Designing a minibinder for a DUF4412 domain-containing protein

The binder covers a broad surface of its target, a DUF4412 domain-containing protein. Strands rich in aromatic and aliphatic side chains lie beside a helical patch, and the adjoining loops mix hydrophobic, polar and charged residues.

Target sequence: MKYITLIIVTLATLFSCSSSEPAINTDSTNKKDFSGKIVYQYDFRDTKSGNNITDQLSGVIGSEQHYFINSNNYKAFDEDGNLVQLYNAESNKYYFPNPNTGKIMEIDASFMMSEIISVTKLEGTETILGKTCKILVVATKTDETTYFYSDEIAVDPSNFSQHKFGGWNEYMKASNGALPLKYILKNEQYTWTSTAVEITRMEIAEEEFVLETILN

Starting binder, a helical chain of 93 residues: DEEEFFRIFMQLKKLLREEDDDEEIEFFQKLFNKLALLANSGDEEAIKEFLEELKEFVENSNNPKVIEYMKRMIEFFKNDPSDFSFLVVFIRR

In silico complex, binder last:
């Protein structure tokens, strides 16, 4: 008798507390202060046939990224813990290992390889990791990237206004600083899908984005 | 010599934009993606086929400076394709 009564009261309390979570204010989703880790996993398809070519392209492009960002710096590692990329916002420099030699190379992130011809916000949404994502498309003459993003996971887009490399400034401007939870990059050869499978909020010190600290 | 290639590549990109030739600009963008993949593939047959495609582009170009820079890029890639492996950075996200 005691345990049954206690269980019923406990369940009612938990149900009542969880069901009363108010949608107090959407302004909390516009803080643009995300700091943390996102794990992305890759899938590659042949654009013409639709066949899975992940084994072929993962050896060239990679199979996943462990991506870390504070408000203005980011770094990413592969599944084996090797550095893939590092961006420093103060200098606007992008660092990566030369795949042939292993030495760290740098480029100015103001470098734009492919010109963007359109940025289009689409109607509709997709749910990813329990988050409702908006959709936008960034196109060049040779490829098209469809981005799925939630306003809940965002940084200040002005921090990337000079990051023309990869068209990141245009994406950040259009998404209002939201980080992708998924993208689909399509060109004549392959269709590359990257999907977030884990998001972890954490404080990351600015020192953790310094190349010397990472290489130690 | 990645720095010399990058300088030549930037000059070629600038010249193509000055011409405002959409077909040449589109080919240049496709060229870059193919270079990045081929430099990291080790596929000798695909590299041979791509070199023939580049030679056809040069033969059909009307701009002497574009022809000059394209011929220099072809020579660099033919001599040591692995020098271009770093281009994969431009197709990663």
């Amino acid at each position: 008798m005691k345990y049954i009564t206690l269980i019923i009261v406990t369940l009612a309390t938990l149900f009542s507390c969880s069901s009363s979570e108010p949608a107090i204010n959407t302004d909390s989703t516009n803080k643009k202060d995300f700091s943390g880790k996102i794990v992305y996993q890759y899938d590659f398809r042949d654009t013409k046939s639709g066949n899975n070519i992940t084994d072929q392209l993962s050896g060239v492009i990679g199979s996943e990224q462990h991506y870390f960002i504070n408000s203005n710096n980011y770094k990413a590692f592969d599944e084996d813990g090797n550095l893939v990329q590092l961006y420093n916002a103060e200098s606007n420099k992008y660092y990566f290992p030369n795949p042939n030699t292993g030495k760290i190379m740098e480029i100015d992130a103001s470098f734009m390889m492919s010109e963007i011809i359109s940025v289009t916000k689409l109607e509709g949404t997709e749910t990813i990791l329990g988050k409702t994502c908006k959709i936008l498309v960034v196109a060049t003459k040779t490829d098209e990237t469809t981005y799925f993003y939630s306003d809940e996971i965002a940084v200040d887009p002005s921090n990337f206004s000079q990051h023309k490399f990869g068209g990141w400034n245009e994406y950040m401007k259009a998404s209002n600083g939201a980080l992708p939870l998924k993208y689909i990059l399509k060109n004549e050869q392959y269709t590359w899908t990257s999907t977030a499978v884990e998001i972890t909020r954490m404080e990351i010190a600015e020192e953790e984005f310094v190349l010397e600290t990472i290489l130690n | 010599d990645e720095e010399e290639f990058f300088r030549i590549f930037m000059q070629l990109k600038k010249l193509l934009r000055e011409e405002d030739d959409d077909e040449e600009i589109e080919f240049f963008q496709k060229l870059f993606n193919k270079l990045a993949l081929l430099a990291n593939s080790g596929d000798e047959e695909a590299i041979k086929e791509f070199l023939e495609e580049l030679k056809e582009f040069v033969e059909n170009s009307n701009n002497p400076k574009v022809i000059e820079y394209m011929k220099r890029m072809i020579e660099f890639f033919k001599n040591d394709p692995s020098d271009f492996s770093f281009l994969v950075v431009f197709i990663r996200r």

All structures and binding effects here are computed, not measured. Each trial mutates the template, the best design so far. Residues belong to the binder unless labelled as the target's.

Q: What does Asn40→His do in helix 2?

A: It gives a poorer predicted binder, so the template stays. Both side chains rest against target Val60, and the contacts leave the decline unexplained.

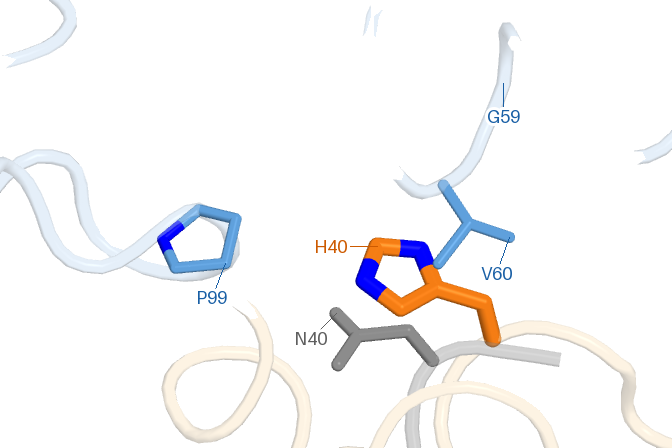
Asn40→His near target Val60 and Pro99, with the old side chain gray, the new one orange and target residues blue. Only one of the repeated predictions is pictured each time, with dashes for its possible hydrogen bonds; some don't hold up in repeat predictions, and the text doesn't count them.

Q: How does Arg93→Gln fare at the C-terminus?

A: The variant is predicted to bind more weakly and is dropped. Arginine lies against target Tyr183 and Trp192, its backbone hydrogen-bonding to target Gln65 and Gln85. Glutamine trades these for contact with target Gly166, apparently a poor exchange in this template.

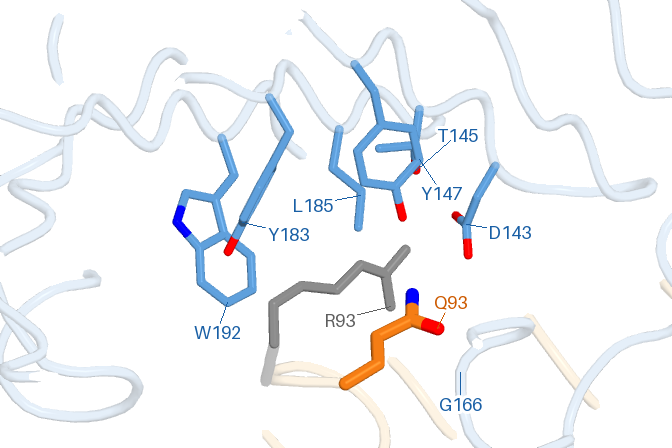
Arg93→Gln with target Gly166, Tyr183 and Trp192.

Q: What about Phe6→Trp/Gln29→Tyr/Asn33→Trp/Ser85→Leu?

A: This is a far poorer predicted binder and is discarded. In the template, Gln29 meets target Ser114, and Asn33 hydrogen-bonds to target Gln189 and Tyr190. Large rings may crowd this polar edge, but the variant cannot be placed reliably, and no single mutation can be blamed.

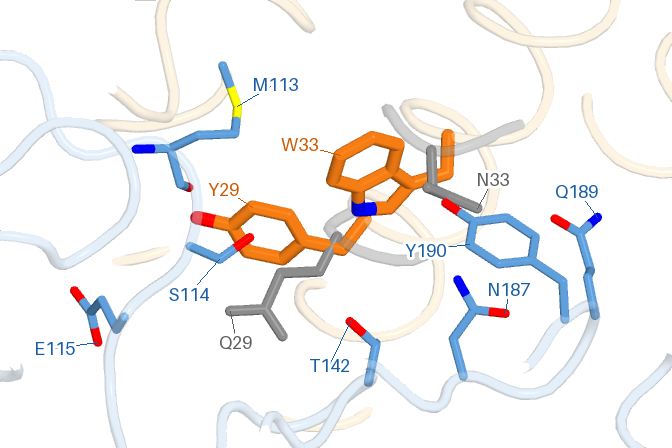
Gln29→Tyr/Asn33→Trp, laid onto the earlier pose, near target Ser114, Gln189 and Tyr190.

Q: What follows from Lys13→Glu/Phe32→Trp/Arg92→Phe?

A: Predicted binding weakens, and the template stands. Lys13 and Phe32 originally touch target Met113, with the lysine also hydrogen-bonding to that loop's backbone. Glutamate cannot donate such bonds, which may matter, though the variant's pose is uncertain.

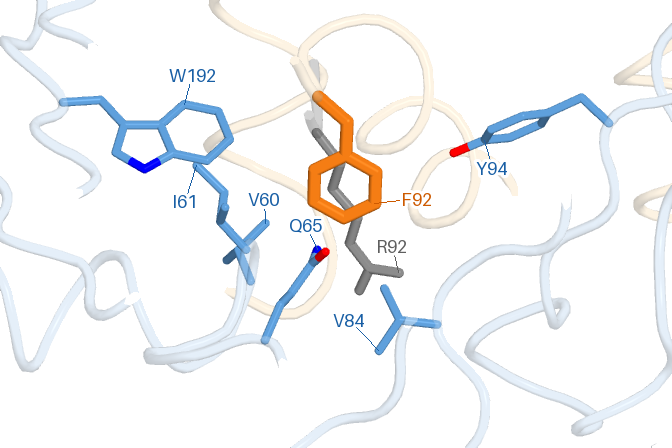
Arg92→Phe near target Ile61, Val84 and Trp192.

Q: How does Phe6→Leu/Lys13→Val/Asn33→Gln compare?

A: It is predicted to bind far more tightly and becomes the template. In helix 1, Leu6 reaches target Met105, whereas phenylalanine had no steady partner. Val13 gives up lysine's hydrogen bonds but touches both target Phe111 and Met113. Gln33 shifts to target Asn187. A better hydrophobic fit is plausible, although the three contributions cannot be separated.

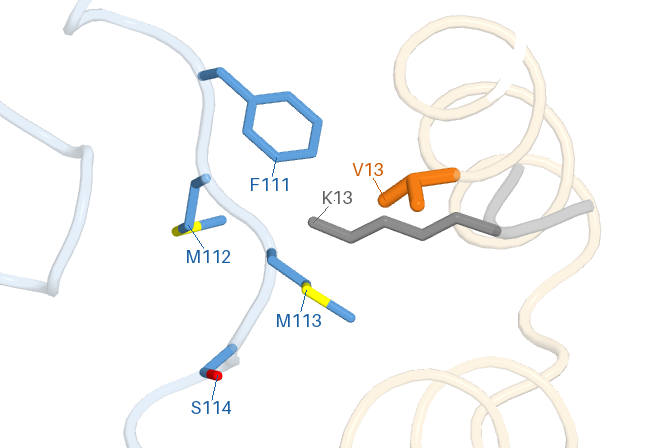
Lys13→Val beside target Phe111, Met112 and Met113.

Q: What does Glu2→Val/Asp43→Ser/Glu49→Lys/Arg92→Leu do?

A: Predicted binding is about the same, so none is kept. Position 2 still touches target Met105, while positions 43 and 49 lack steady partners. Leu92 retains target Val84 and adds target Ile61 and Trp192, but neighbouring Ile91 loses its contact with target Ile61.

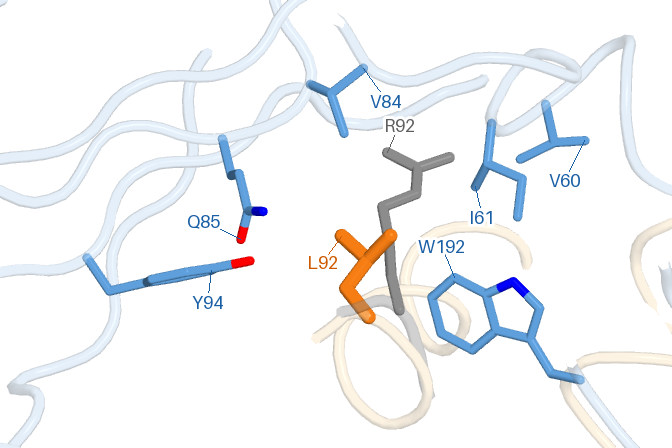
Arg92→Leu with target Ile61, Val84 and Trp192.

Q: And Met10→Gln/Gln33→Asn/Glu45→Ala/Val89→Pro?

A: The prediction hardly moves, and the template remains. Gln10 keeps target Phe111 but loses target Ile107, and Pro89 keeps target Phe96 but loses target Tyr94. Asn33 adds a hydrogen bond to target Asp143, perhaps offsetting those losses.

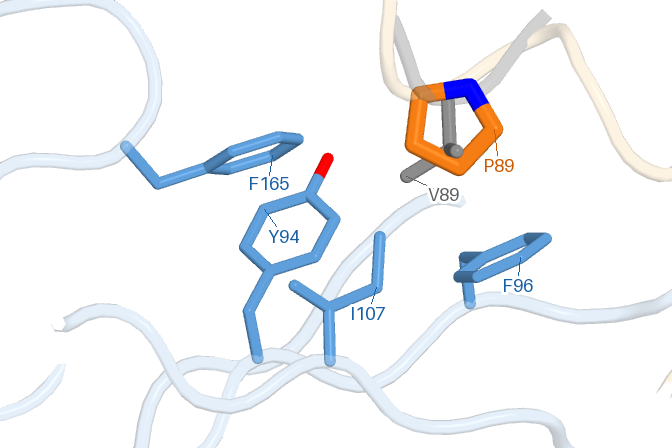
Val89→Pro among target Tyr94, Phe96, Ile107 and Phe165.

Q: What happens with Glu2→Phe in helix 1?

A: It is a comparable predicted binder and is not adopted. The ring touches target Asn98 as well as target Met105, but Phe86 loses that methionine, so the packing may simply be redistributed.

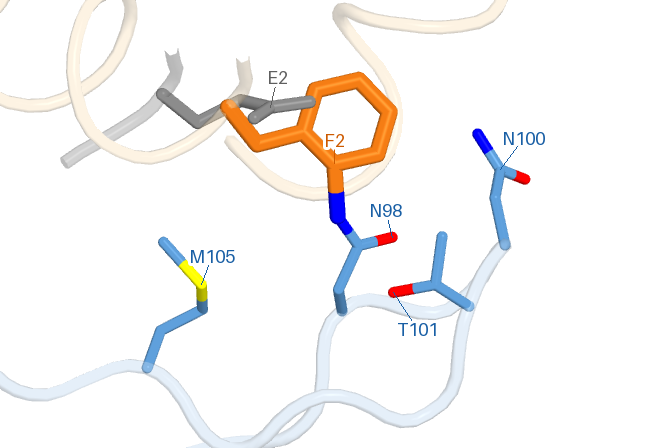
Glu2→Phe near target Asn98 and Met105.

Q: What does Ala36→Pro do in helix 2?

A: It yields a better predicted binder, the new template. Alanine only grazes target Val60, whereas proline sits against target Ile61, and Ala39 now meets target Val60. Proline often disrupts helices, but here its ring may fill a hydrophobic gap or adjust how the helix lies.

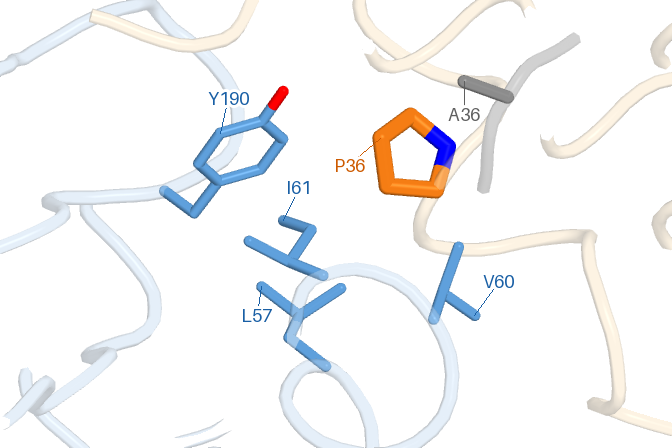
Ala36→Pro with target Val60, Ile61 and Tyr190.

Q: How does Asn40→Ala fare?

A: Predicted binding is essentially unchanged, and so the template stays. The contact moves from target Val60 to target Gln56, suggesting that the asparagine amide is dispensable.

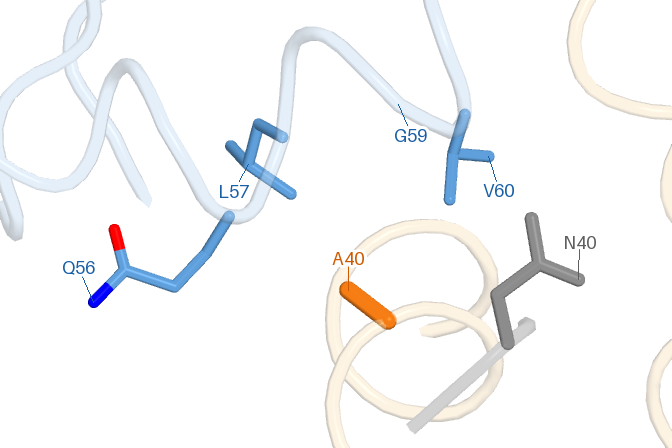
Asn40→Ala near target Gln56 and Val60.

Q: What about Asn40→Ala/Ser85→Ala/Phe86→Leu/Val89→Pro?

A: The variant is predicted to bind more tightly, and all four mutations carry forward. In helix 5, Ala85 settles against target Pro99, which serine only brushed. Leu86 keeps just target Asn98, and Pro89 just target Phe96, while Phe90 gains target Ile107. Smaller side chains may seat this helix better. Ala40 was neutral alone, and the others are not isolated.

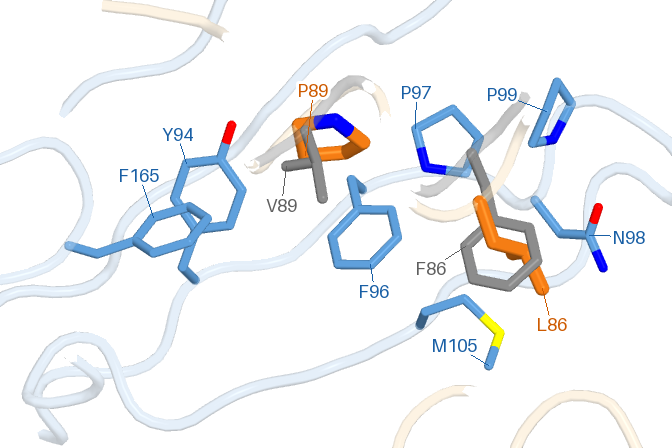
Phe86→Leu/Val89→Pro near target Phe96, Asn98 and Met105.

Q: What follows from Val13→Phe/Leu37→Ile/Ala39→Asn?

A: A poorer predicted binder results and is set aside. Phe13 keeps valine's partners, Ile37 loses target Leu57, and Asn39 puts a polar amide against target Val60. A worse match to the target's hydrophobic helical patch is one possible cause.

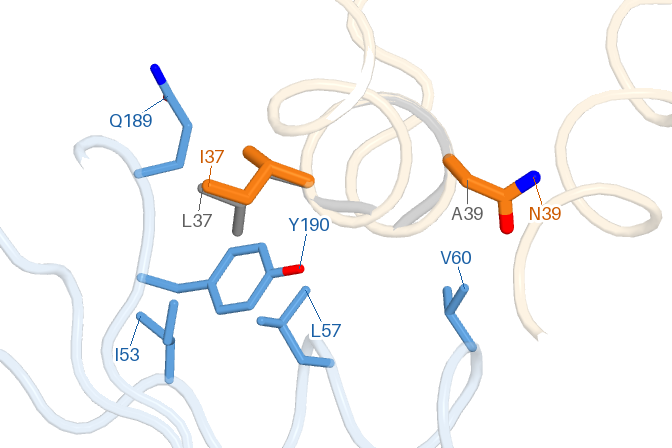
Leu37→Ile/Ala39→Asn with target Leu57, Val60 and Gln189.

Q: How does Phe9→Leu/Arg17→Val/Asp83→Thr compare?

A: It is predicted to bind more weakly and is not kept. Leu9 loses the ring's contact with target Met113, and Val17 only skims target Met112, where arginine packed. Position 83 had little contact to lose. Helix 1 probably covers the methionine loop less well.

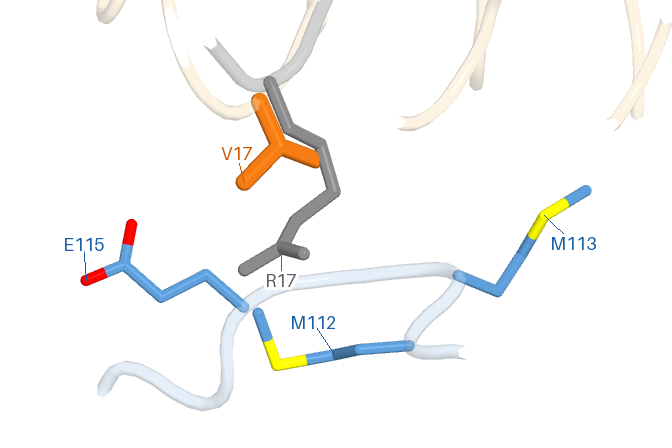
Arg17→Val near target Met112, Met113 and Glu115.

Q: What does Arg93→Gln do on the present template?

A: This time predicted binding is about level, and arginine stays. Its salt bridge to target Asp143 and hydrogen bond to target Thr145 give way to packing against target Phe165 and a bond to the backbone of target Gly166. The cost of this mutation seems to depend on its surroundings.

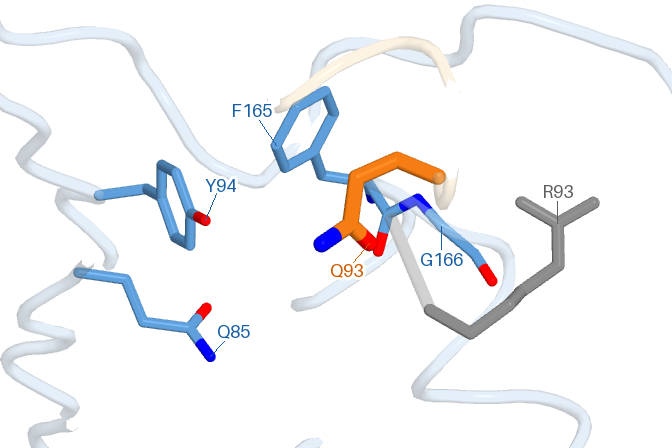
Arg93→Gln, with the old binder laid onto the new pose, near target Phe165 and Gly166.

Q: And Arg17→Gln/Asp22→Lys/Ile91→Leu/Arg93→Gln?

A: This is a similar predicted binder, leaving the template in place. Lys22 forfeits a salt bridge to target Lys141, while Leu91 still touches target Ile61. New hydrogen bonds may compensate: Gln17 reaches the backbone of target Met112 and Met113, and Gln93 reaches target Ser114 and Asp143.

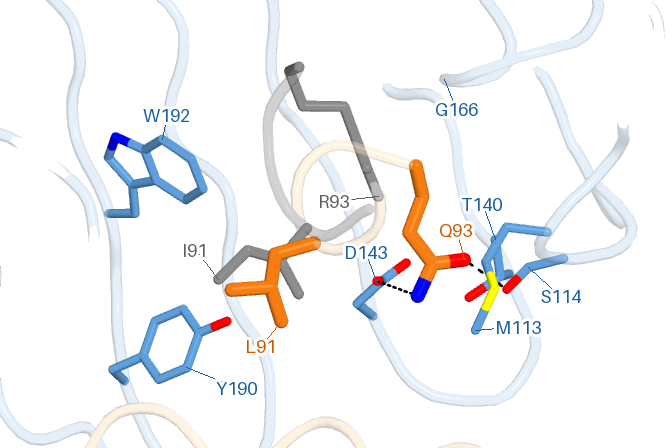
Ile91→Leu/Arg93→Gln, with the old binder laid onto the new pose, near target Ser114, Asp143 and Tyr190.

Q: What happens with Met10→Gln/Arg17→Gln/Ala39→Leu/Ile91→Gln?

A: Tighter binding is predicted, and this becomes the template. Gln10 preserves packing against target Ile107 and Phe111, and Gln17 again bonds to the methionine loop's backbone. Leu39 offers target Val60 a larger hydrophobic group, while Gln91 exchanges target Ile61 for a hydrogen bond to target Tyr190. Gln10 and Gln17 also appeared in neutral combinations, so the credit stays with the set.

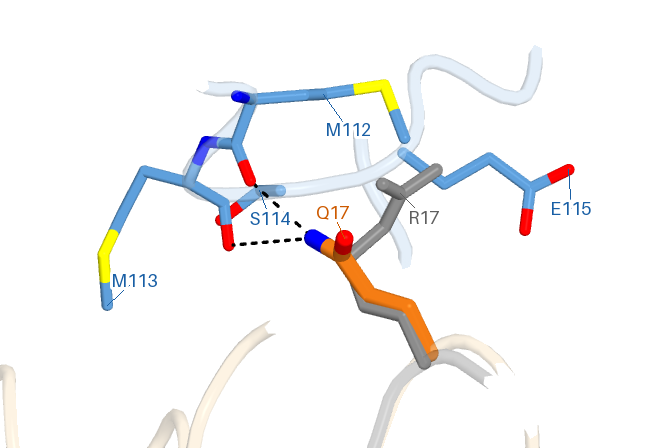
Arg17→Gln beside target Met112 and Met113.

That design is the best overall, a far better predicted binder than the start.

Its sequence: DEEEFLRIFQQLVKLLQEEDDDEEIEFFQKLFQKLPLLLASGDEEAIKEFLEELKEFVENSNNPKVIEYMKRMIEFFKNDPSDFALLVPFQRR

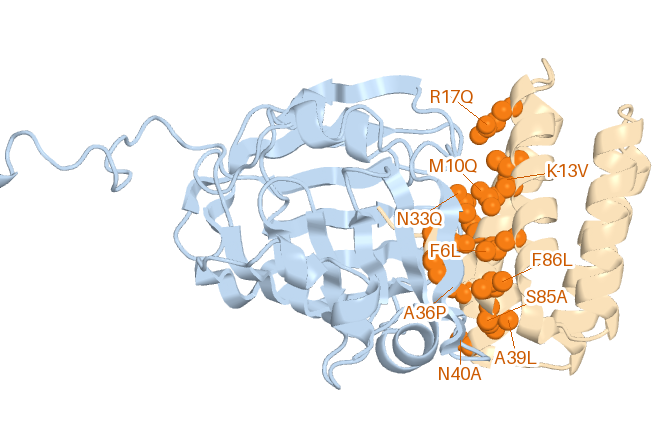
The final complex, with the target pale blue, the binder pale orange and side chains that differ from the start as orange spheres.

The predictions favor hydrophobic cover from helix 1: Leu6 against target Phe96 and Met105, Val13 against target Phe111, and Phe9, joined by Phe32, against target Met113. In helix 2, they favor nonpolar Pro36, Leu37 and Leu39 over target Leu57, Val60 and Ile61. Helix 5 fares well with Ala85, Leu86 and Pro89 beside an aromatic Phe90, which contacts the target's phenylalanines.

Around this core, the favored design is polar: Gln17 bonds to the target backbone, Gln33 and Arg93 engage target Asp143, and Gln91 meets target Tyr190. The predictions discourage histidine at position 40. Less certainly, since these mutations came in groups, they discourage large rings at 29 and 33, glutamate or phenylalanine at 13, asparagine at 39, and shortening positions 9 and 17 until they no longer reach the target's methionine loop.